# Editing a nanobody against a basic, aromatic face of a Saganbacteria nuclease-domain protein

This site posed a mixed chemical problem. Target residues Arg26, Arg52, Lys80 and Lys93 set positive charge beside the rings of Tyr82 and Phe87, while a neighbouring helix presented polar Asn19, His22 and Glu25. A binder had to cover the nonpolar surface without stranding polar groups away from water.

The target was a Phage-Barnase-EndoU-ColicinE5/D-RelE like nuclease 2 domain-containing protein from Saganbacteria, possibly just one domain of it. All structures and binding effects here were computed, not measured.

Target sequence: MVKHYKTVFGEKIYLTDDNWRHVVERHPEVETYLSKIEEVLKLPDFVKLSRRDSSVHLYYKFYHEVYKGKYILVVVNNSKKYISTIFITDKIKLGETIWIKK

Starting nanobody (VHH): QVQLQESGGGLEQPGGSLRLSCATSGVTGDILAMGWYRQAPGKQRELVATFEVIDLTEYADFVEGRFTISRDNAKNTVYLQMNGLRPEDTAVYYCHAFIFSDSTGKFKKYWGQGTQVTVSS

Modelled complex:
Amino acid sequence: MVKHYKTVFGEKIYLTDDNWRHVVERHPEVETYLSKIEEVLKLPDFVKLSRRDSSVHLYYKFYHEVYKGKYILVVVNNSKKYISTIFITDKIKLGETIWIKK
Amino acid sequence: QVQLQESGGGLEQPGGSLRLSCATSGVTGDILAMGWYRQAPGKQRELVATFEVIDLTEYADFVEGRFTISRDNAKNTVYLQMNGLRPEDTAVYYCHAFIFSDSTGKFKKYWGQGTQVTVSS
Repeated sequence: MVKHYKTVFGEKIYLTDDNWRHVVERHPEVETYLSKIEEVLKLPDFVKLSRRDSSVHLYYKFYHEVYKGKYILVVVNNSKKYISTIFITDKIKLGETIWIKK
Repeated sequence: QVQLQESGGGLEQPGGSLRLSCATSGVTGDILAMGWYRQAPGKQRELVATFEVIDLTEYADFVEGRFTISRDNAKNTVYLQMNGLRPEDTAVYYCHAFIFSDSTGKFKKYWGQGTQVTVSS
């Protein structure tokens, strides 16, 4: 199965079952937050470019209920339109901010 | 065809060091994660260290700061620097990669053949 999402920029991106299983294997804490991916991509707090690859976009959204307040980060390969990984963090990567919530 | 080739294993004394290398070839897409697993006799294969896109690194708790994963961008090679070796580190160490294929549009896991690390007791 392949899920599709629309970002705040109007881009369509996808998540395959194979990649979702890999994400959960690596970041088991993310499994219960599958339903939040849509919101993180459509209504992020901010989006950054990866310093190493500007085709990689980092979508951050803060959630008070996630481990007493953490970001869900969705990493997107914007050139190939797939979700690279998802994880929960209190650390924000350095990089150019290309979108920010008013 | 994607191939992972490990090297650098061997015999060491407790407290010694080894550097493992894993070279990739045949990749026609994106490497999303690369890293190292290990398997001791009679045990399940377990994660040692990985890094993913955006330089996210993770280590198993038993590493306790003794091992460092790094990458040589010019050589498509990932390293595991192993310091402070202990007898319980004795295992076969496997290189692992998670790769997106441009040609198939699919994500796949790949494993190397393994390299033996032995730490004398």

Numbering runs sequentially along each chain, not by an antibody scheme. Every edit was to the nanobody, and each round was compared with the parent, meaning the best design up to that point.

## Round 1: F98Y

F98Y was likely an improvement. In CDR3, Phe98 had rested against the target's Asn19 and His22. Tyr98 kept that packing and added a hydrogen bond to Asn19, so a hydroxyl on the ring seemed to suit this polar helix. Although nanobody Phe107 lost contact with target Thr16, the variant became the parent.

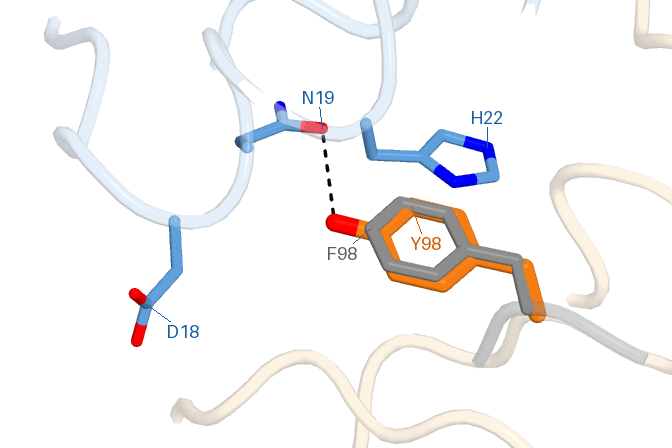
F98Y beside target Asp18, Asn19 and His22, with the old side chain gray, the new one orange and target residues blue. Each close-up shows one of several predicted models, with close polar atoms joined by dashes; only those that persist from model to model count as bonds in the text.

## Round 2: I54A+L56F

I54A+L56F improved predicted affinity and was carried forward. In CDR2, Ile54 had touched target Leu58, Val75, Phe87 and Lys93, whereas Ala54 kept only Leu58. Leu56 had reached only target Phe87, but Phe56 also met Leu73 and Lys93. The backbone hydrogen bond to Lys93 passed from nanobody position 54 to Asp55. Shrinking one side chain may have made room for the other, though neither edit was tested alone.

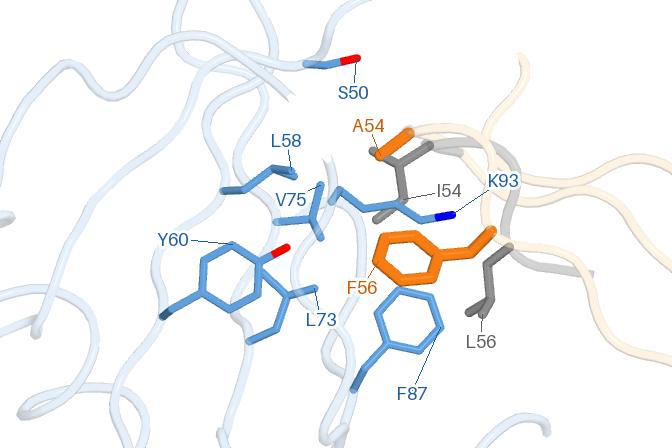
I54A+L56F among target Leu58, Leu73, Val75, Phe87 and Lys93.

## Round 3: G29N

With G29N, the modelled binder held the target less firmly, so the parent stayed. Gly29 in CDR1 had only grazed target Lys80, and Asn29 found no lasting partner. Farther away, nanobody Glu58 lost a salt bridge to target Arg26. The loop may have needed glycine's flexibility, but the local contacts explained little.

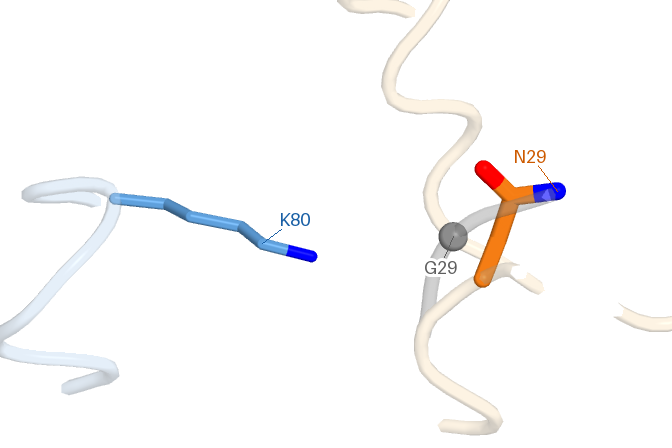
G29N near target Lys80.

## Round 4: D30W+K109E

Predicted binding after D30W+K109E was much weaker, and the pair was dropped. No reliable bound arrangement emerged. In the parent, CDR1 Asp30 had formed a salt bridge with target Lys80 and a hydrogen bond with Tyr82, while CDR3 Lys109 had paired with target Glu25. Tryptophan removed one complementary charge and glutamate reversed the other. Either edit, or both, could have been responsible.

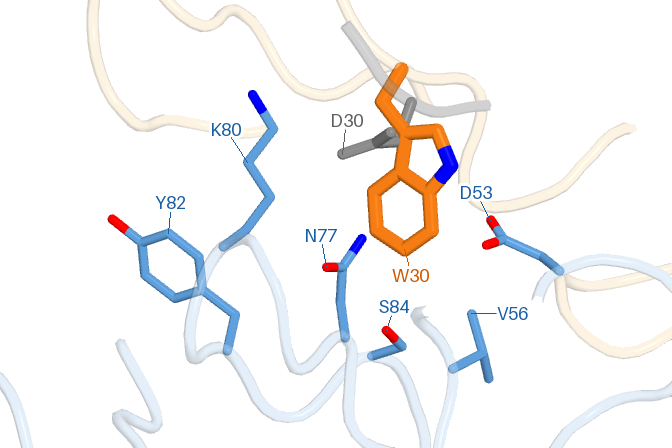
D30W with target Asn77, Lys80, Tyr82 and Ser84.

## Round 5: Y98Q

Y98Q was likely a setback and was not kept. Gln98 still hydrogen-bonded to target Asn19, added a bond to Arg26 and touched His22, but it gave up tyrosine's packing against Asn19. Nanobody Glu58 also lost its bridge to Arg26. Alongside round 1, this suggested that the position benefited from a ring and a polar tip together.

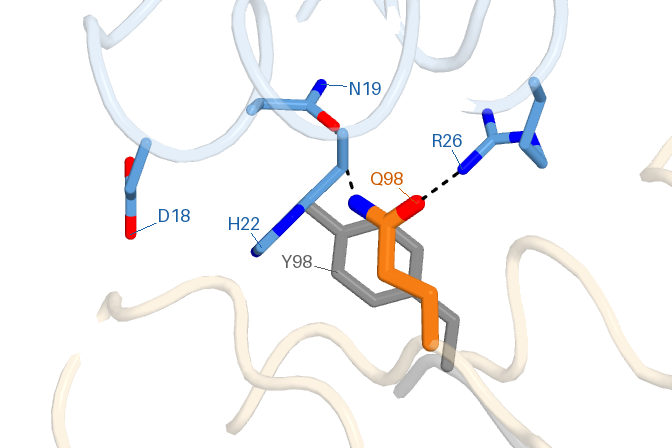
Y98Q beside target Asn19, His22 and Arg26.

## Round 6: F107N

F107N sharply weakened predicted affinity, leaving the parent in place. Phe107 in CDR3 had lain against target Asn19 and Tyr82. Asn107 touched Asp18 and hydrogen-bonded to Asn19, but left Tyr82. Nanobody Tyr98 also lost its hold on Asn19, bonding instead to the Asp18 backbone. The small amide apparently could not replace a ring that spanned helix and strand.

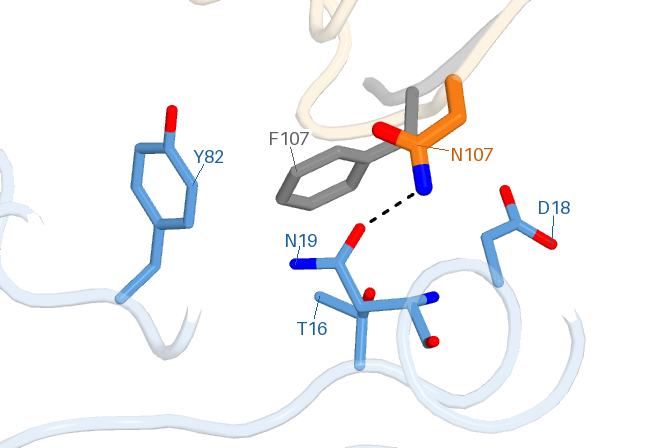
F107N among target Thr16, Asp18, Asn19 and Tyr82.

## Round 7: T50Q

With T50Q, the binder was predicted to hold the target about as firmly, and the parent was retained. Thr50 in CDR2 had packed against target Arg26, which Gln50 merely brushed. Framework Arg71 gained a contact with target Arg52. The threonine's packing therefore seemed to contribute little.

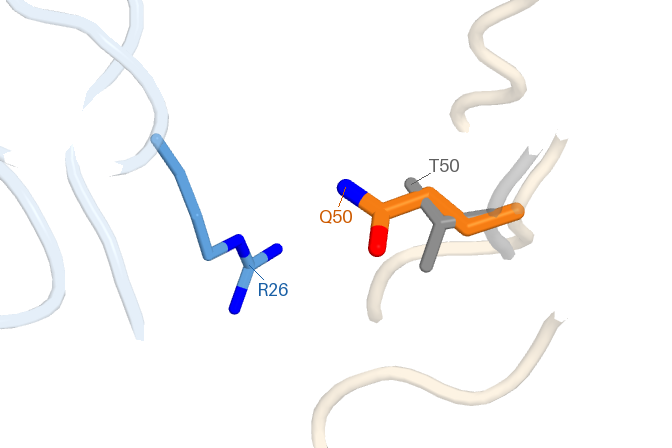
T50Q near target Arg26.

## Round 8: F56G

Computed binding after F56G was much weaker, so Phe56 stayed. Its ring had covered target Leu73, Phe87 and Lys93, while glycine only skimmed Lys93. Nanobody Glu52 and Val53 also lost their packing on target Phe87 and Val56, respectively. The ring probably both buried nonpolar surface and seated the surrounding loop.

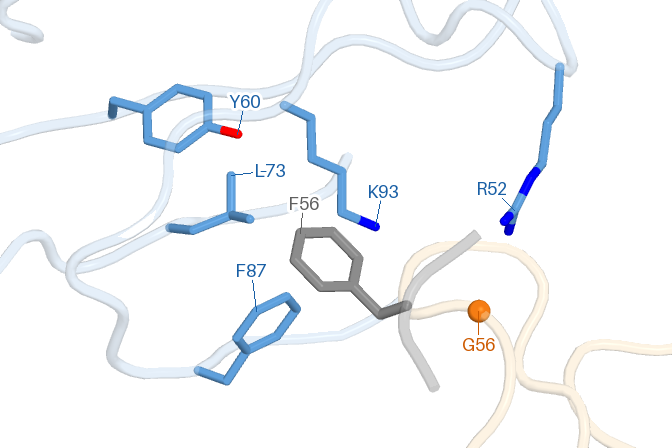
F56G with target Leu73, Phe87 and Lys93.

## Round 9: L32F

L32F was likely a major setback and was discarded. Leu32 in CDR1 had fitted against target Tyr82 and Ser84, but with phenylalanine the complex could not be placed with confidence. A larger, rigid ring may have crowded this spot, although there was no dependable structure to confirm that.

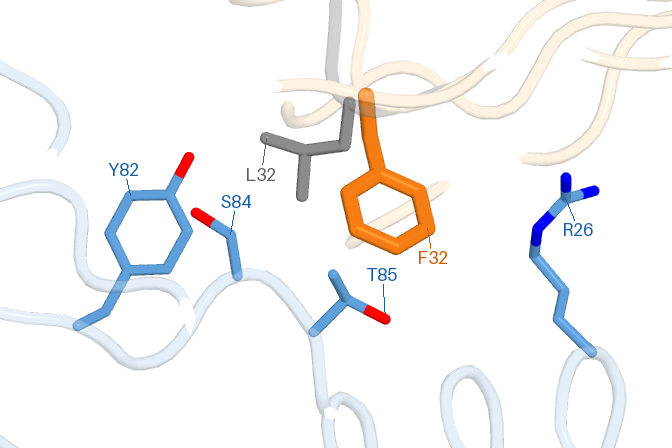
L32F near target Tyr82, Ser84 and Thr85.

## Round 10: F100I

F100I greatly reduced predicted affinity and was not adopted. Phe100 in CDR3 had packed against both Lys80 and Tyr82 of the target, whereas Ile100 reached only Tyr82. The bridge from nanobody Glu58 to target Arg26 disappeared too. A flat ring can lie along a lysine's carbon chain, which the shorter, branched isoleucine apparently could not manage here.

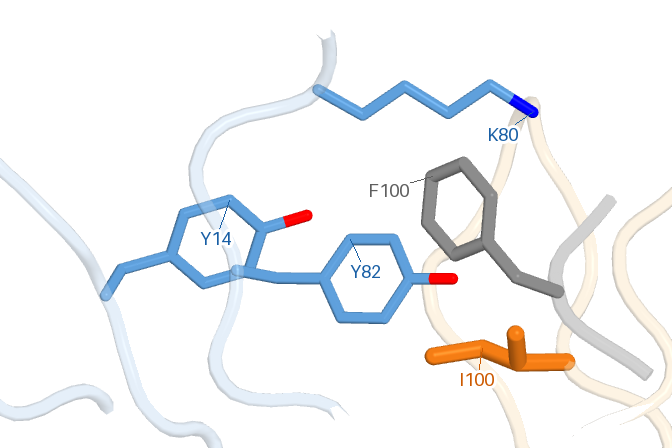
F100I beside target Tyr14, Lys80 and Tyr82.

## Round 11: E52N

With E52N, the modelled binder held the target more firmly, and this became the new parent. Glu52 in CDR2 had made a salt bridge to target Arg26, hydrogen-bonded to His27 and touched Phe87. Asn52 gave up those polar links and only lightly met Thr85 and Phe87.

Its own contacts thus did not explain the gain. Nearby, however, nanobody Ala54 reached target Val75 and Phe56 reached Thr89, though Val53 left target Val56. A smaller, neutral side chain may have let the loop settle better, or avoided the cost of partly burying a charge.

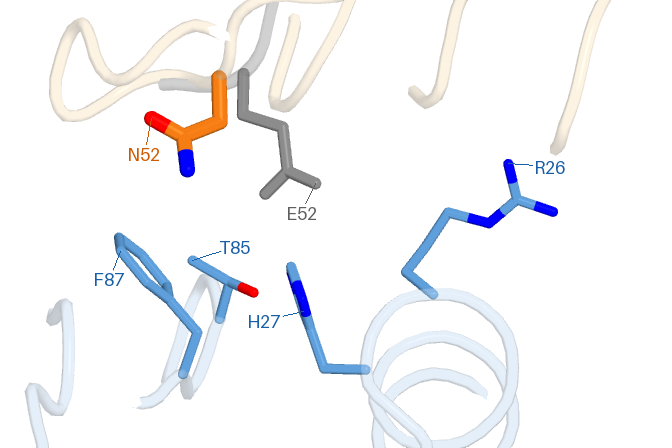
E52N among target Arg26, His27, Thr85 and Phe87.

## Round 12: D102Q

Predicted binding after D102Q was far weaker, and the edit was rejected. Asp102 in CDR3 had formed a salt bridge with target Lys80. Gln102 made no persistent contact, and the nanobody docked differently. That charge pair had probably helped set its orientation.

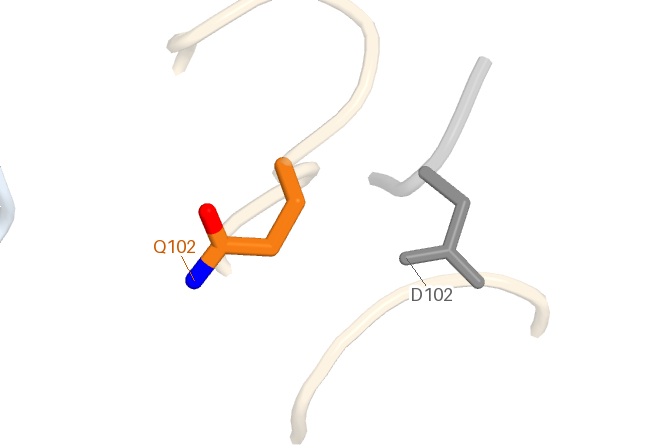
D102Q with the old binder laid onto the new pose and no target residue close enough to draw.

## Round 13: D30N

D30N was likely a large step backward, so Asp30 remained. The aspartate had packed against target Lys80 and Tyr82, forming a salt bridge with the first and a hydrogen bond with the second. Asn30 held neither, and the binding orientation changed. Because asparagine is nearly the same size as aspartate, the missing charge was the most plausible cause.

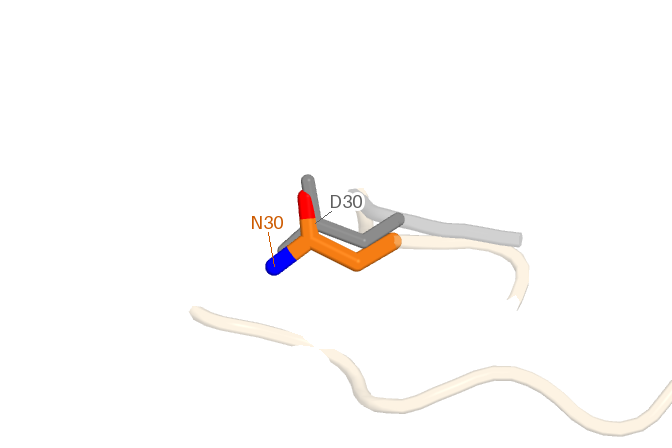
D30N with the old binder laid onto the new pose and no target residue within drawing range.

## Round 14: L32N+Y98F

L32N+Y98F weakened predicted affinity and was set aside. Asn32 traded leucine's packing on target Tyr82 for contact with Ser84 and a hydrogen bond to its backbone. Phe98 kept target His22 but lost Asn19, and nanobody Phe107 shifted from target Thr16 toward Asp18. Losing the hydroxyl reversed round 1 and probably contributed, but the two effects could not be separated.

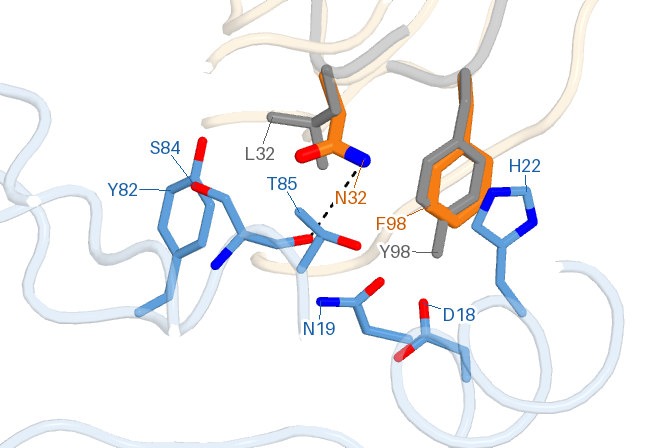
L32N+Y98F with target Asn19, His22, Tyr82 and Ser84.

## Round 15: F56W

With F56W, the binder was expected to hold the target less firmly, and the parent stood. Trp56 retained phenylalanine's contacts with target Leu73, Phe87, Thr89 and Lys93, but lost Lys91. Nanobody Ala54 also came away from target Leu58. Since glycine had fared poorly too, the patch seemed to favor a particular fit over sheer bulk.

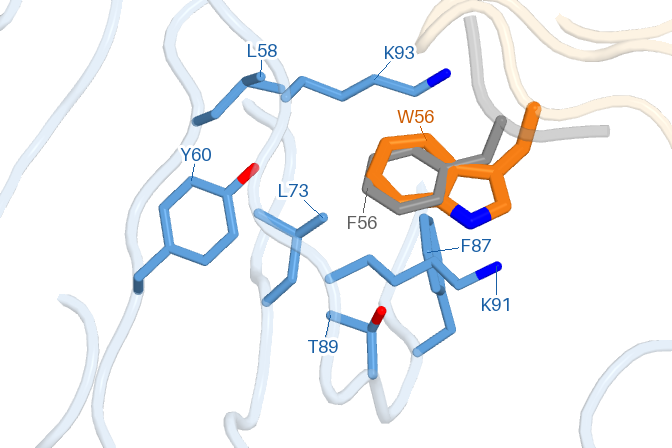
F56W among target Leu58, Leu73, Phe87, Thr89, Lys91 and Lys93.

## Round 16: D30L+F56M

Computed binding after D30L+F56M was much weaker, and neither edit was kept. The model offered no trustworthy complex. Leucine could not supply Asp30's polar links to target Lys80 and Tyr82, and flexible methionine replaced the ring lying against target Leu73 and Phe87. Given round 13, losing Asp30 might have been enough, so methionine's own effect remained unknown.

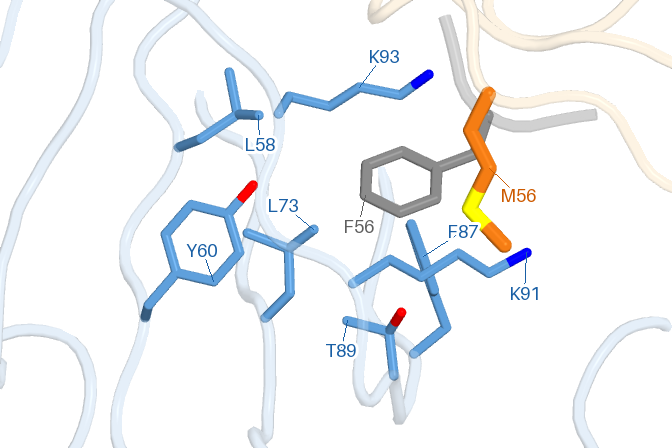
F56M, with the variant laid onto the parent's pose, near target Leu73, Phe87 and Lys93.

## Round 17: F56L+Y98M

F56L+Y98M was likely a severe setback and was not carried forward. Leu56 kept target Phe87 and Lys93 but lost Leu73, Thr89 and Lys91. Met98 lay against target His22 and Arg26, abandoning Asn19. New hydrogen bonds from nanobody Thr50 to Arg26 and from the Phe107 backbone to His22 apparently did not compensate. Both rings went at once, so neither loss could be singled out.

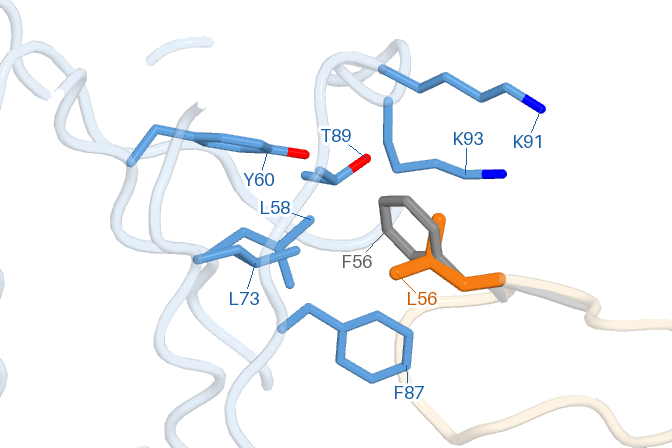
F56L with target Leu73, Phe87, Thr89, Lys91 and Lys93.

## Round 18: L32P

L32P markedly lowered predicted affinity, leaving the parent unchanged. Leu32 had rested on target Tyr82, and with proline no convincing docked structure was found. Proline shortens the side chain's reach, removes the backbone NH and restricts the loop, any of which might have unseated CDR1.

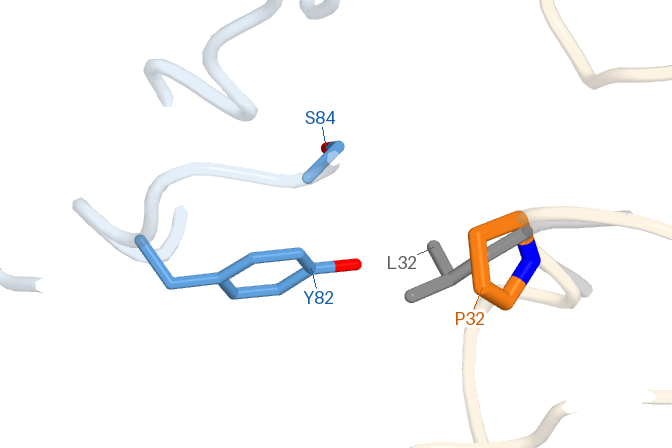
L32P, with the variant laid onto the parent's pose, beside target Tyr82 and Ser84.

## What the target wanted from a binder

The best design was the round 11 parent, E52N+I54A+L56F+F98Y. It was predicted to bind far better than the starting nanobody, with a confidently modelled interface.

Final sequence: QVQLQESGGGLEQPGGSLRLSCATSGVTGDILAMGWYRQAPGKQRELVATFNVADFTEYADFVEGRFTISRDNAKNTVYLQMNGLRPEDTAVYYCHAYIFSDSTGKFKKYWGQGTQVTVSS

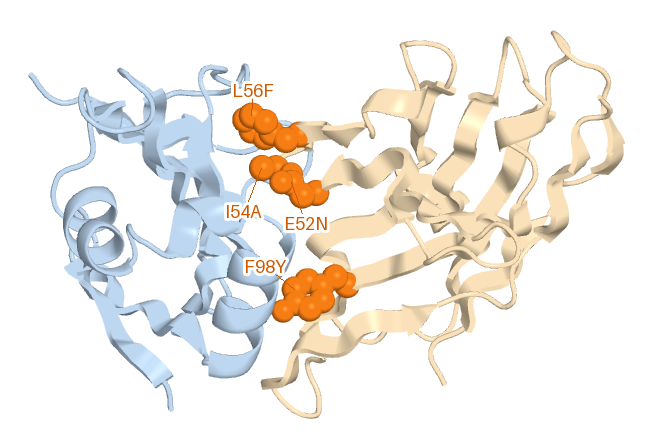
The whole final complex, with the target pale blue, the binder pale orange and side chains that differ from the start as orange spheres.

Around target Lys80 and Tyr82, the predictions favored negative charges at nanobody positions 30 and 102, leucine at 32, and phenylalanines at 100 and 107. On the target helix, they favored Tyr98, whose ring and hydroxyl both engaged Asn19. On the target's Leu73 and Phe87 patch, they favored Phe56, with a small Ala54 and a neutral Asn52 nearby. Nanobody Asp55 and Lys109 made salt bridges to target Arg52 and Glu25, but neither was tested alone.

The predictions argued against neutralizing either aspartate facing target Lys80, putting phenylalanine or proline at nanobody position 32, asparagine at 29, or anything much smaller or larger than phenylalanine at 56. Above all, they favored keeping the interface rings, since extra hydrogen bonds did not make up for losing them.